# An antibody Fv against an S4 domain-containing protein

The surface covered by this antibody took in a strand, a helix and neighbouring loops of an RNA-binding S4 domain-containing protein from a Candidatus Aminicenantes bacterium. Structures and binding outcomes alike were computed, and none was measured.

Target sequence: MITSHIPLIDFLVNQNIFPSRAEAKRTIRQGGIYLDGERIKDIAFIIDFKEKSEFILKIGKKKFYKILKHK

Starting Fv, numbered sequentially along each chain: VH: QVQLVQSGAEVKKPGSSVKVSCKASGGSLSNSIIGWVRQAPGQGLEWVGSVNVVIGIPNYARKFQGRVTITADKSSNIAYMELTSLRFEDTAVYYCARKKITKNGDFLTINLNDRFVWGQGTTVTVSS VL: QSALTQPPSASGSPGQSVTISCTGTYNIVKNGFVVSWYQQHAGKVPKLMIFENDNRLSGVPDRFSGSKSGNTASLTVSGLQAEDEADYYCSSWDIGANGLVFGGGTKLTVL

Predicted starting complex, target first:
């Protein structure tokens, strides 16, 4: 089985949304990251791209990223 | 369709610095992620780092941390990679690559299926 | 030192299939092993072919396929054609390198 699971922290760094995993972890602990309107509380959170072809990240007060996986 | 044109070949001495430029044409570098990859003679590809031009956030490979700075100047439509304290093993072809970010109001859209468009490469030779 | 190991060469005759492996170290595998594949013809810039293990980029022929099992990702080229002769690189995120890493590359020869 081929997996599409990616740790949110690694995804955020890979997409240059955060400069490091440490900064992403800090922001999660501070409650500054929402995925599809739900606050992310776990620094070990995994995105499952098999379940979602698009999602919205809210980072801090006003930064929104729409992430698309083609079909 | 964005094209990337890089600066010309450079010959540098050990201990000096090099700043490679990457100019976009046919489109804007604003709303981009710009990455840099190098390839030493006869060797494979090596990630150097990147910058999200929209928000100014860089990411540098650990090997280059402290020696590399990746920036972009939106007004001139040029991205830069500066590598300091050059060593003989820094001899390589350095490529820039661009991935589009689409801006719609307050939203930045990153399509994971979008590819990087690569520049032609810049040869940097570190020699005494 | 690369966290991704590829065979240095592979070969096949036209019409056959060839598989190129990419084996990750324990550290890269345990922290999320997500692989991309690049093709590079001699003297040309690298071209992304496969991302996220098995997703073909638009315009890449379906005879190129990717897969992953355990610590090993594979690129399979079926219906081998002369133009497939190139260097192939895998890449993945490496927590230790704080960024993407590339394998050493595999030179595919079409006999």
């Amino acid at each position: 089985m081929i997996t599409s699971h990616i740790p949110l922290i690694d995804f955020l760094v890979n997409q240059n949304i955060f400069p490091s995993r440490a900064e992403a972890k800090r922001t999660i602990r501070q409650g500054g990251i929402y995925l599809d309107g739900e606050r992310i509380k776990d620094i070990a959170f995994i995105i499952d791209f098999k379940e979602k072809s698009e999602f919205i990240l809210k980072i801090g007060k006003k930064k929104f990223y729409k992430i698309l996986k083609h079909k | 369709q964005v094209q990337l044109v890089q600066s010309g070949a450079e010959v540098k001495k050990p201990g000096s610095s090099v700043k490679v430029s990457c100019k976009a044409s046919g489109g804007s570098l604003s709303n981009s992620i710009i990455g840099w990859v190098r390839q030493a003679p006869g060797q494979g590809l090596e990630w150097v780092g990147s910058v999200n031009v929209v928000i100014g956030i860089p990411n540098y490979a650990r090997k280059f941390q402290g020696r590399v700075t990746i920036t972009a100047d939106k007004s001139s439509n040029i991205a830069y990679m500066e590598l300091t304290s050059l060593r003989f093993e820094d001899t390589a072809v350095y490529y820039c690559a661009r991935k589009k970010i689409t801006k719609n109001g307050d939203f930045l859209t990153i399509n994971l299926n979008d590819r990087f468009v690569w520049g032609q490469g810049t040869t940097v030779t570190v020699s005494s | 030192q690369s966290a991704l190991t590829q065979p240095p060469s592979a070969s096949g005759s036209p019409g056959q299939s060839v598989t190129i492996s990419c084996t990750g170290t324990y550290n890269i595998v345990k922290n999320g092993f997500v692989v991309s594949w690049y093709q590079q013809h001699a003297g040309k810039v690298p071209k992304l072919m496969i991302f996220e293990n098995d997703n073909r980029l638009s315009g890449v022929p379906d005879r190129f396929s990717g897969s992953k099992s355990g610590n090993t990702a594979s690129l399979t080229v079926s219906g081998l054609q002369a133009e497939d002769e190139a260097d192939y690189y895998c890449s993945s995120w490496d927590i230790g390198a704080n960024g993407l890493v590339f394998g050493g590359g595999t030179k595919l020869t079409v006999l």

CDR-H3 ran along the target's F64–L68 strand, pairing with its backbone. CDR-H2 met the target's N16–P19 loop, while the light chain touched target I6 and the helix around D10. Each mutant was built on, and compared with, the best design so far, called the working design.

## The strand and the N16–P19 loop

Heavy-chain D106→M replaced an aspartate that only grazed target K62 and F64. Predicted binding was essentially unchanged, and the substitution was not kept. Methionine rested against F64, apparently to little benefit.

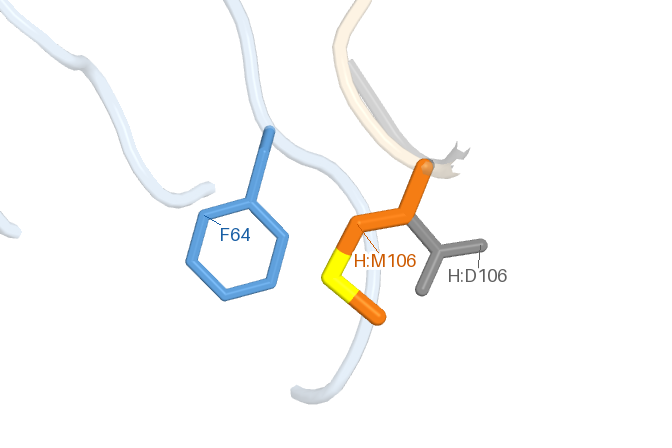
Heavy-chain D106→M beside target F64, with the old side chain gray, the new one orange and target residues blue. In every panel, a dashed line is a polar contact in that particular model; only those that persist from model to model count as bonds in the text.

Heavy-chain I57→T and N59→Y came together. The isoleucine had leaned on target F18 and P19, and the asparagine had brushed V13, N16 and P19. The mutant was predicted to bind more tightly and became the working design. Threonine kept both contacts and hydrogen-bonded through its backbone to target N16, tyrosine covered V13 and P19, and light-chain I95 reached target D10. An aromatic ring plausibly suited that nonpolar patch, though neither substitution was tested alone.

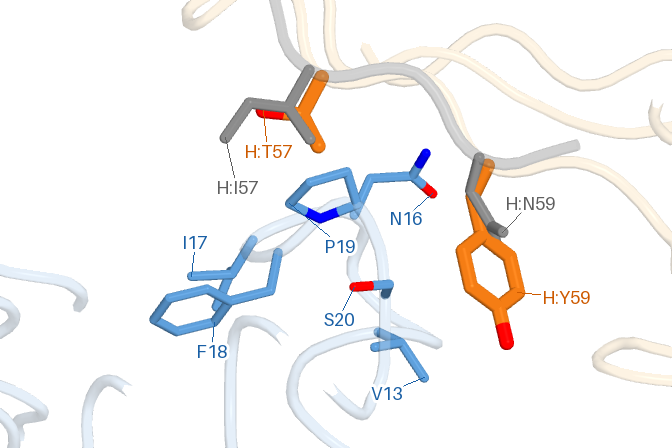
Heavy-chain I57→T and N59→Y around target V13, N16, F18 and P19.

Heavy-chain F107→M, at a residue lying against target I56 and F64, was paired with light-chain N55→R, at one without a steady contact. The modelled interaction got weaker, so both were dropped. Methionine added contacts with target Y65 and K66, while arginine skimmed H70 and K71. A positive charge near that lysine may have been unfavorable.

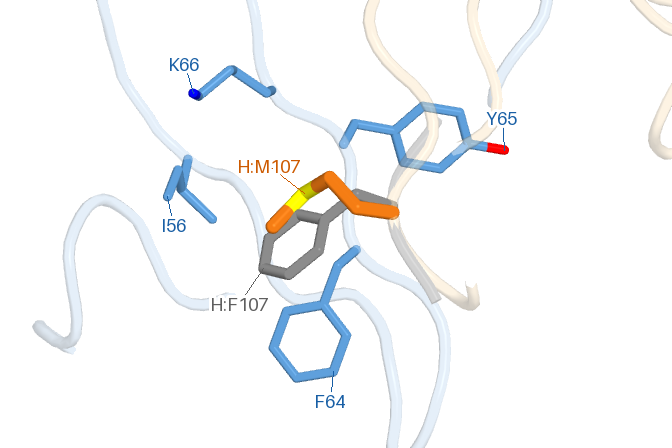
Heavy-chain F107→M with target I56, F64, Y65 and K66.

Heavy-chain I110→P changed a residue that touched target Y65 and I67 and made backbone hydrogen bonds with K66 and L68. It was predicted to weaken binding greatly, and the complex could not be modelled reliably. Proline has no backbone NH to donate, so it probably broke the strand pairing.

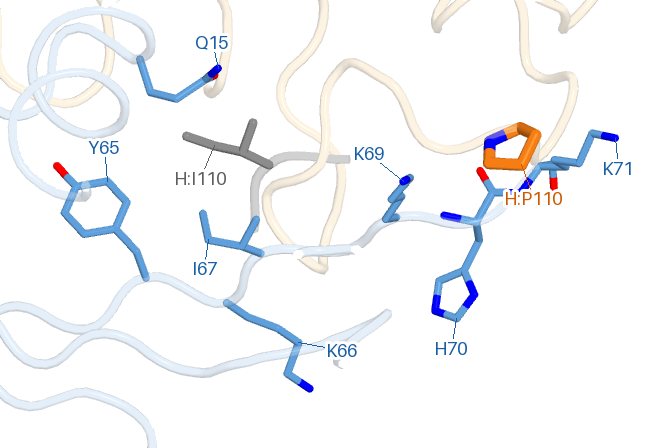
Heavy-chain I110→P overlaid on the working design's pose, near target Y65, K66 and I67.

Heavy-chain L108→V and L112→M altered two more strand-pairing residues. The first leucine bonded to the backbone of target F64 and K66 and touched Y65; the second bonded to L68 and nestled against F11, F49 and I67. Predicted binding was far weaker, with no trustworthy pose. Side-chain shape may have mattered at either site.

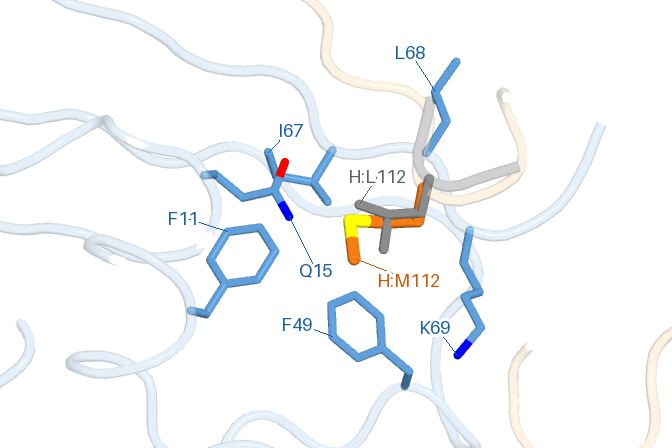
Heavy-chain L112→M among target F11, F49 and I67.

Heavy-chain L108→V returned alongside heavy-chain S50→V, which replaced a serine hydrogen-bonded to target N16. This mutant was predicted to bind more weakly. Valine at heavy-chain 108 kept the leucine's contacts, but at 50 it only pressed against N16, and losing the hydrogen bonding was a plausible cost. Among other shifts, heavy-chain I110 lost target Y65, while heavy-chain D106 gained backbone pairing with F64. Since L108→V still allowed a pose here, L112→M may have contributed to the previous result.

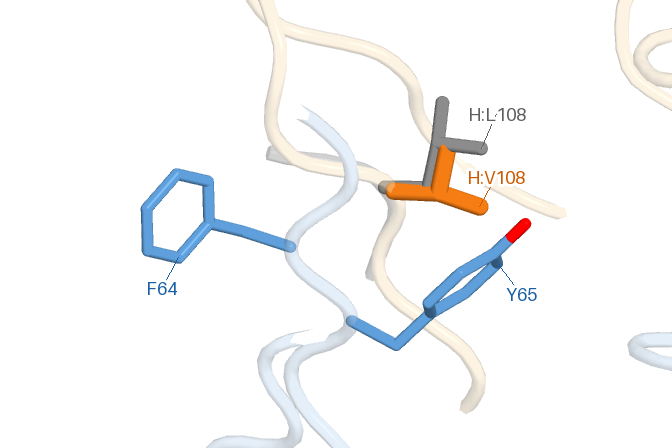
Heavy-chain L108→V beside target F64 and Y65.

## CDR-H2 and its neighbours

Heavy-chain I55→W and T57→H replaced residues touching target I17 and the N16–P19 loop, respectively. The modelled interaction got much weaker, and the antibody's placement became uncertain. Two bulky rings may have crowded the loop.

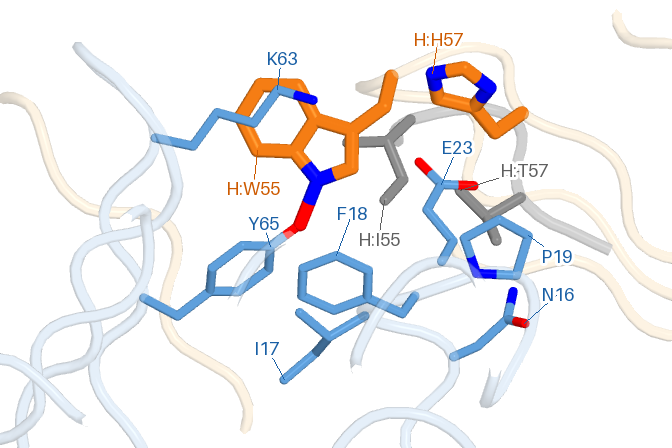
Heavy-chain I55→W and T57→H facing target N16, I17, F18 and P19.

Heavy-chain Y59→N removed the ring from target V13 and P19, while light-chain N53→D changed a residue at the fringe of target T3. The pair was predicted to weaken binding sharply and gave no dependable pose. Lost tyrosine packing was a candidate cause, although the starting design had docked with asparagine there, so the new charge could also have mattered.

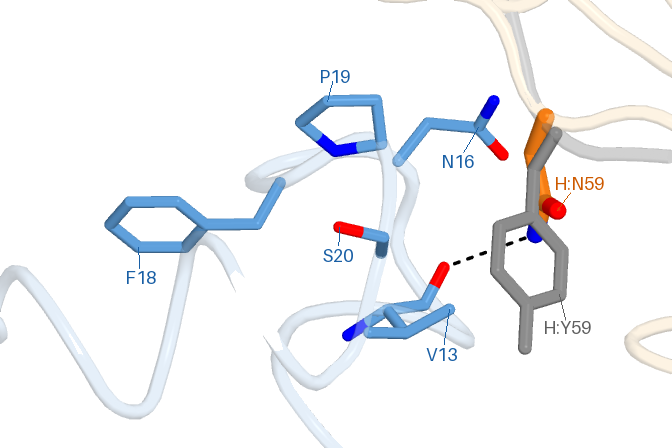
Heavy-chain Y59→N near target V13 and P19.

Heavy-chain Y59→S shortened the same side chain, this time with light-chain V34→D, at a position then lacking a steady contact. The mutant was predicted to bind far more weakly, again without a credible complex. Both mutants lacking the tyrosine had fared badly, consistent with a useful ring, but both had also introduced an aspartate.

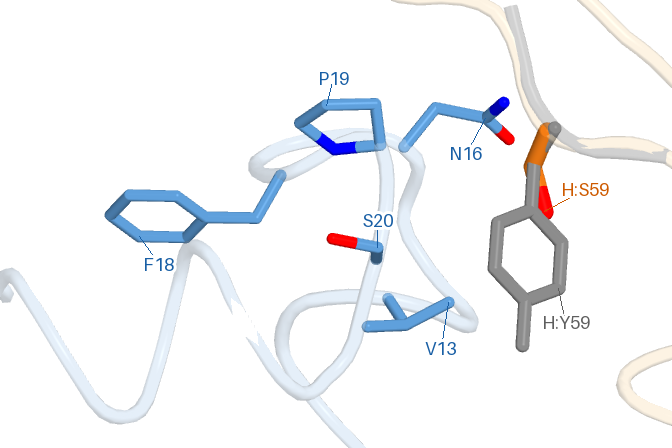
Heavy-chain Y59→S near target V13 and P19.

Heavy-chain V51→Y changed a residue scarcely touching target N16, and heavy-chain T57→S trimmed the one against F18 and P19. The modelled interaction stayed about the same, and neither was kept. Tyrosine remained peripheral, while serine retained the backbone bond to N16 but lost the packing, and light-chain I95 left target D10. Those lost contacts seemed to matter little.

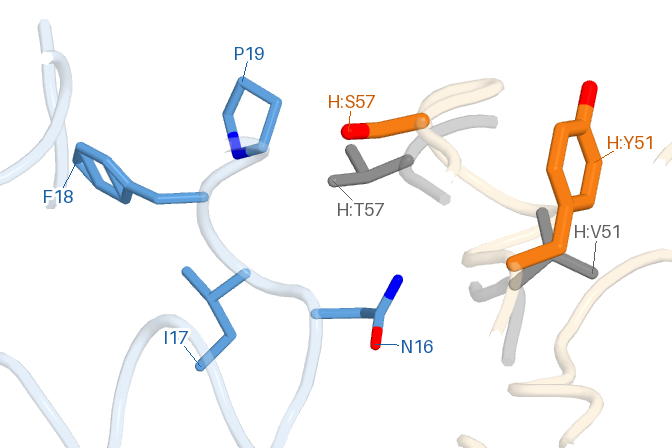
Heavy-chain T57→S and V51→Y around target N16, F18 and P19.

Heavy-chain N52→S and L108→A shrank side chains that lay against target N16 and Y65, respectively. Together they were predicted to weaken binding severely, leaving the binding mode unresolved. Thinner packing at two separate sites was a possible explanation.

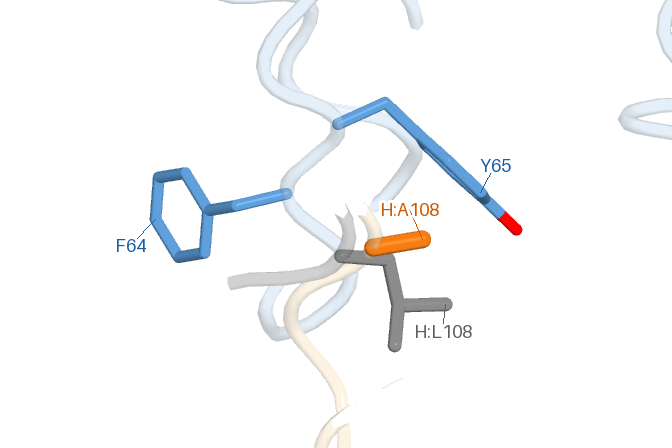
Heavy-chain L108→A beside target F64 and Y65.

## CDR-H3 along the strand

Heavy-chain F107→M was next made alone, replacing the ring against target I56 and F64. It was predicted to strengthen binding and joined the working design. Methionine kept those contacts and reached Y65 and K66, while heavy-chain D106 paired with the backbone of target F64. A flexible side chain probably fitted the strand more closely. This also pointed to light-chain N55→R as the liability in the earlier pair.

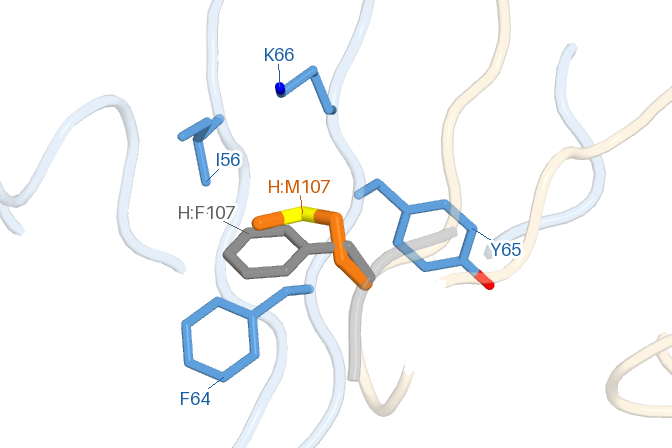
Heavy-chain F107→M with target I56, F64, Y65 and K66.

Heavy-chain L108→I reshaped the side chain on target Y65, accompanied by light-chain N31→Y at the edge of target P7. Predicted binding became much weaker, and no convincing pose emerged. Every mutant that replaced this leucine had lost ground, suggesting that its shape mattered, though each carried a second substitution.

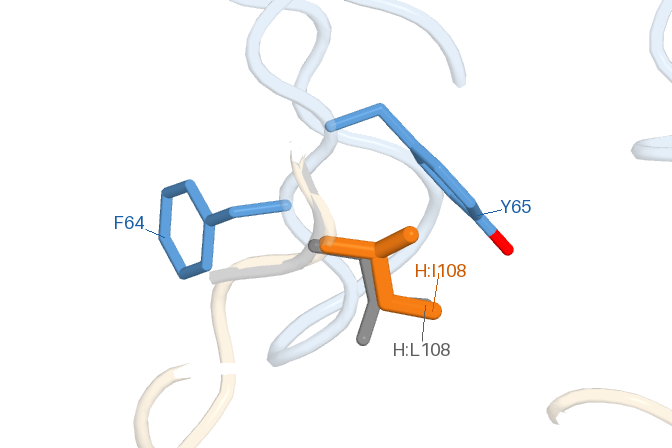
Heavy-chain L108→I beside target F64 and Y65.

Heavy-chain L29→I, at a site with no lasting target contact, came with heavy-chain D106→N, at the residue now paired with target F64. The mutant was predicted to bind more weakly. Isoleucine stayed clear of the target, and asparagine kept the pairing and added a hydrogen bond to the backbone of K62. These contacts did not explain the decline.

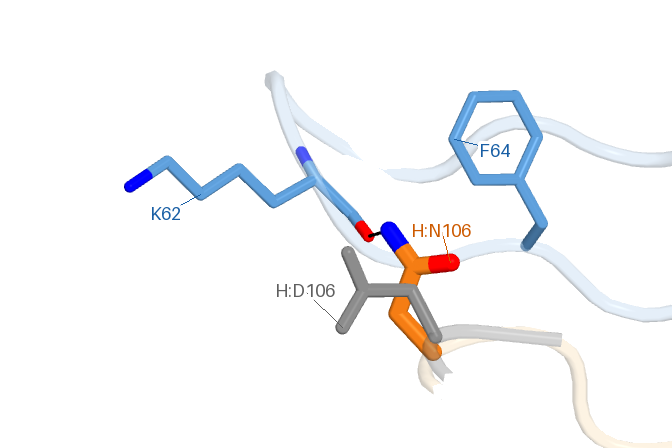
Heavy-chain D106→N near target K62 and F64.

Heavy-chain T109→W and I110→D changed adjacent residues, the first lying on target K66 and L68, the second on Y65 and I67 within the backbone pairing. The modelled interaction got far weaker, with no reliable arrangement of the partners. Burying a charge against nonpolar side chains was probably costly, and tryptophan may have added crowding.

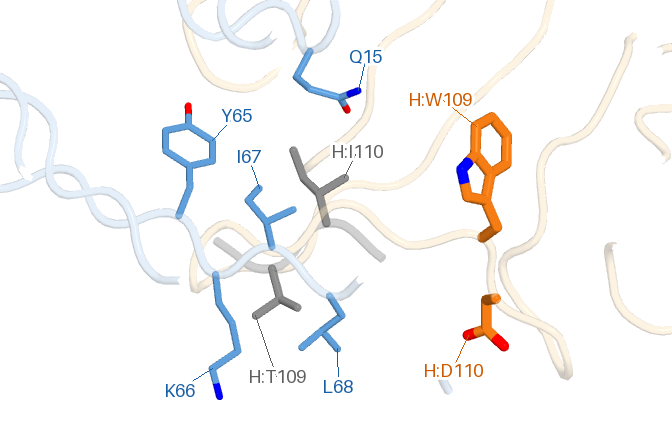
Heavy-chain I110→D and T109→W overlaid on the working design's pose, along target Y65–L68.

Heavy-chain N52→K replaced the asparagine against target N16, and heavy-chain L112→I the leucine against F11, F49 and I67. The pair was predicted to weaken binding greatly, and the pose was in doubt. As with methionine earlier, isoleucine may have fitted that hydrophobic cluster poorly, but the lysine could equally have been responsible.

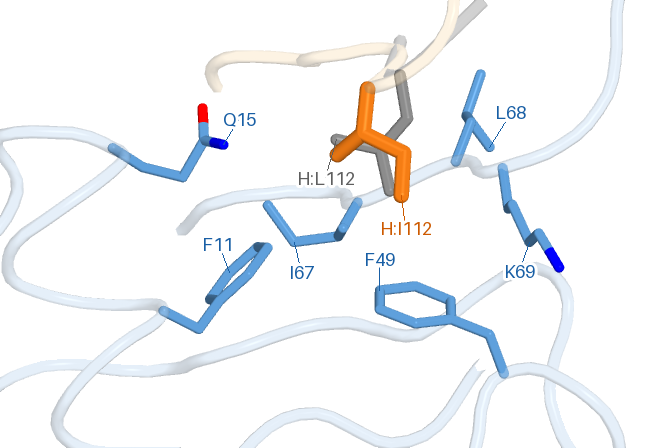
Heavy-chain L112→I among target F11, F49 and I67.

## CDR-L2 beside target K69 and K71

Light-chain E52→H replaced a glutamate salt-bridged to target K69, and light-chain S58→Q a serine resting on target K71. This mutant was predicted to bind much more tightly and became the working design. Histidine hydrogen-bonded to K69 and packed against it, I6 and F49, whereas glutamine only grazed K71. Light-chain N53 also bonded to the backbone of target T3, and light-chain N55 met K69. A ring offering both packing and hydrogen bonding plausibly outweighed the salt bridge, although the two substitutions were never separated.

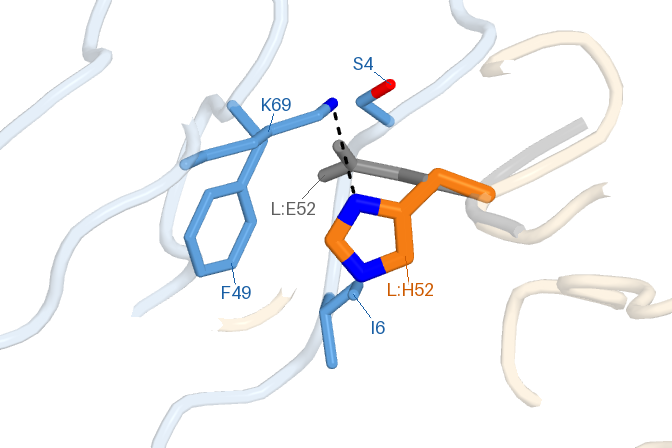
Light-chain E52→H with target S4, I6, F49 and K69.

## What this surface wants from a binder

The best design overall carried heavy-chain I57→T, N59→Y and F107→M with light-chain E52→H and S58→Q. It was predicted to bind far more tightly than the start, with a confidently modelled interface.

Its sequence: VH: QVQLVQSGAEVKKPGSSVKVSCKASGGSLSNSIIGWVRQAPGQGLEWVGSVNVVIGTPYYARKFQGRVTITADKSSNIAYMELTSLRFEDTAVYYCARKKITKNGDMLTINLNDRFVWGQGTTVTVSS VL: QSALTQPPSASGSPGQSVTISCTGTYNIVKNGFVVSWYQQHAGKVPKLMIFHNDNRLQGVPDRFSGSKSGNTASLTVSGLQAEDEADYYCSSWDIGANGLVFGGGTKLTVL

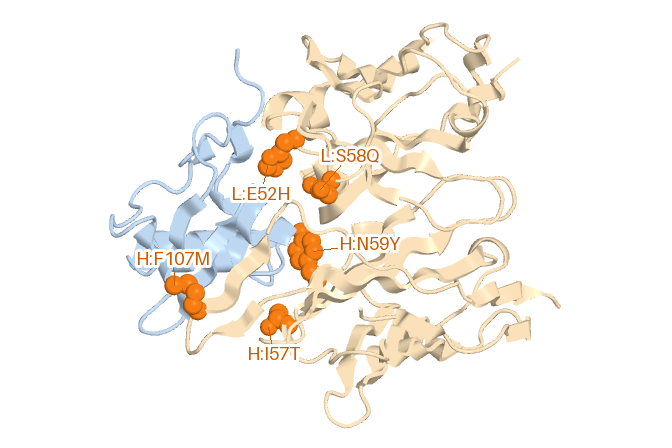
The final complex, with the target pale blue, the binder pale orange and side chains that differ from the start as orange spheres.

The predictions favored an intact backbone pairing between CDR-H3 and target F64–L68, supported by nonpolar side chains: flexible methionine at heavy-chain 107, leucine at 108 and 112, and isoleucine at 110. Around target N16, they favored hydrogen-bonding residues at heavy-chain 50 and 52, a small residue at 57, and tyrosine at 59 over target V13 and P19. On the light chain, they favored histidine at 52 against target I6, F49 and K69, tested together with glutamine at 58. Light-chain W93 and I95 remained against the target helices and were never varied.

The predictions disfavored proline or aspartate at heavy-chain 110, reshaping the two leucines, bulky rings at heavy-chain 55 and 57 together, and arginine at light-chain 55. Of these, only proline was tested alone, so the other warnings rested on paired substitutions.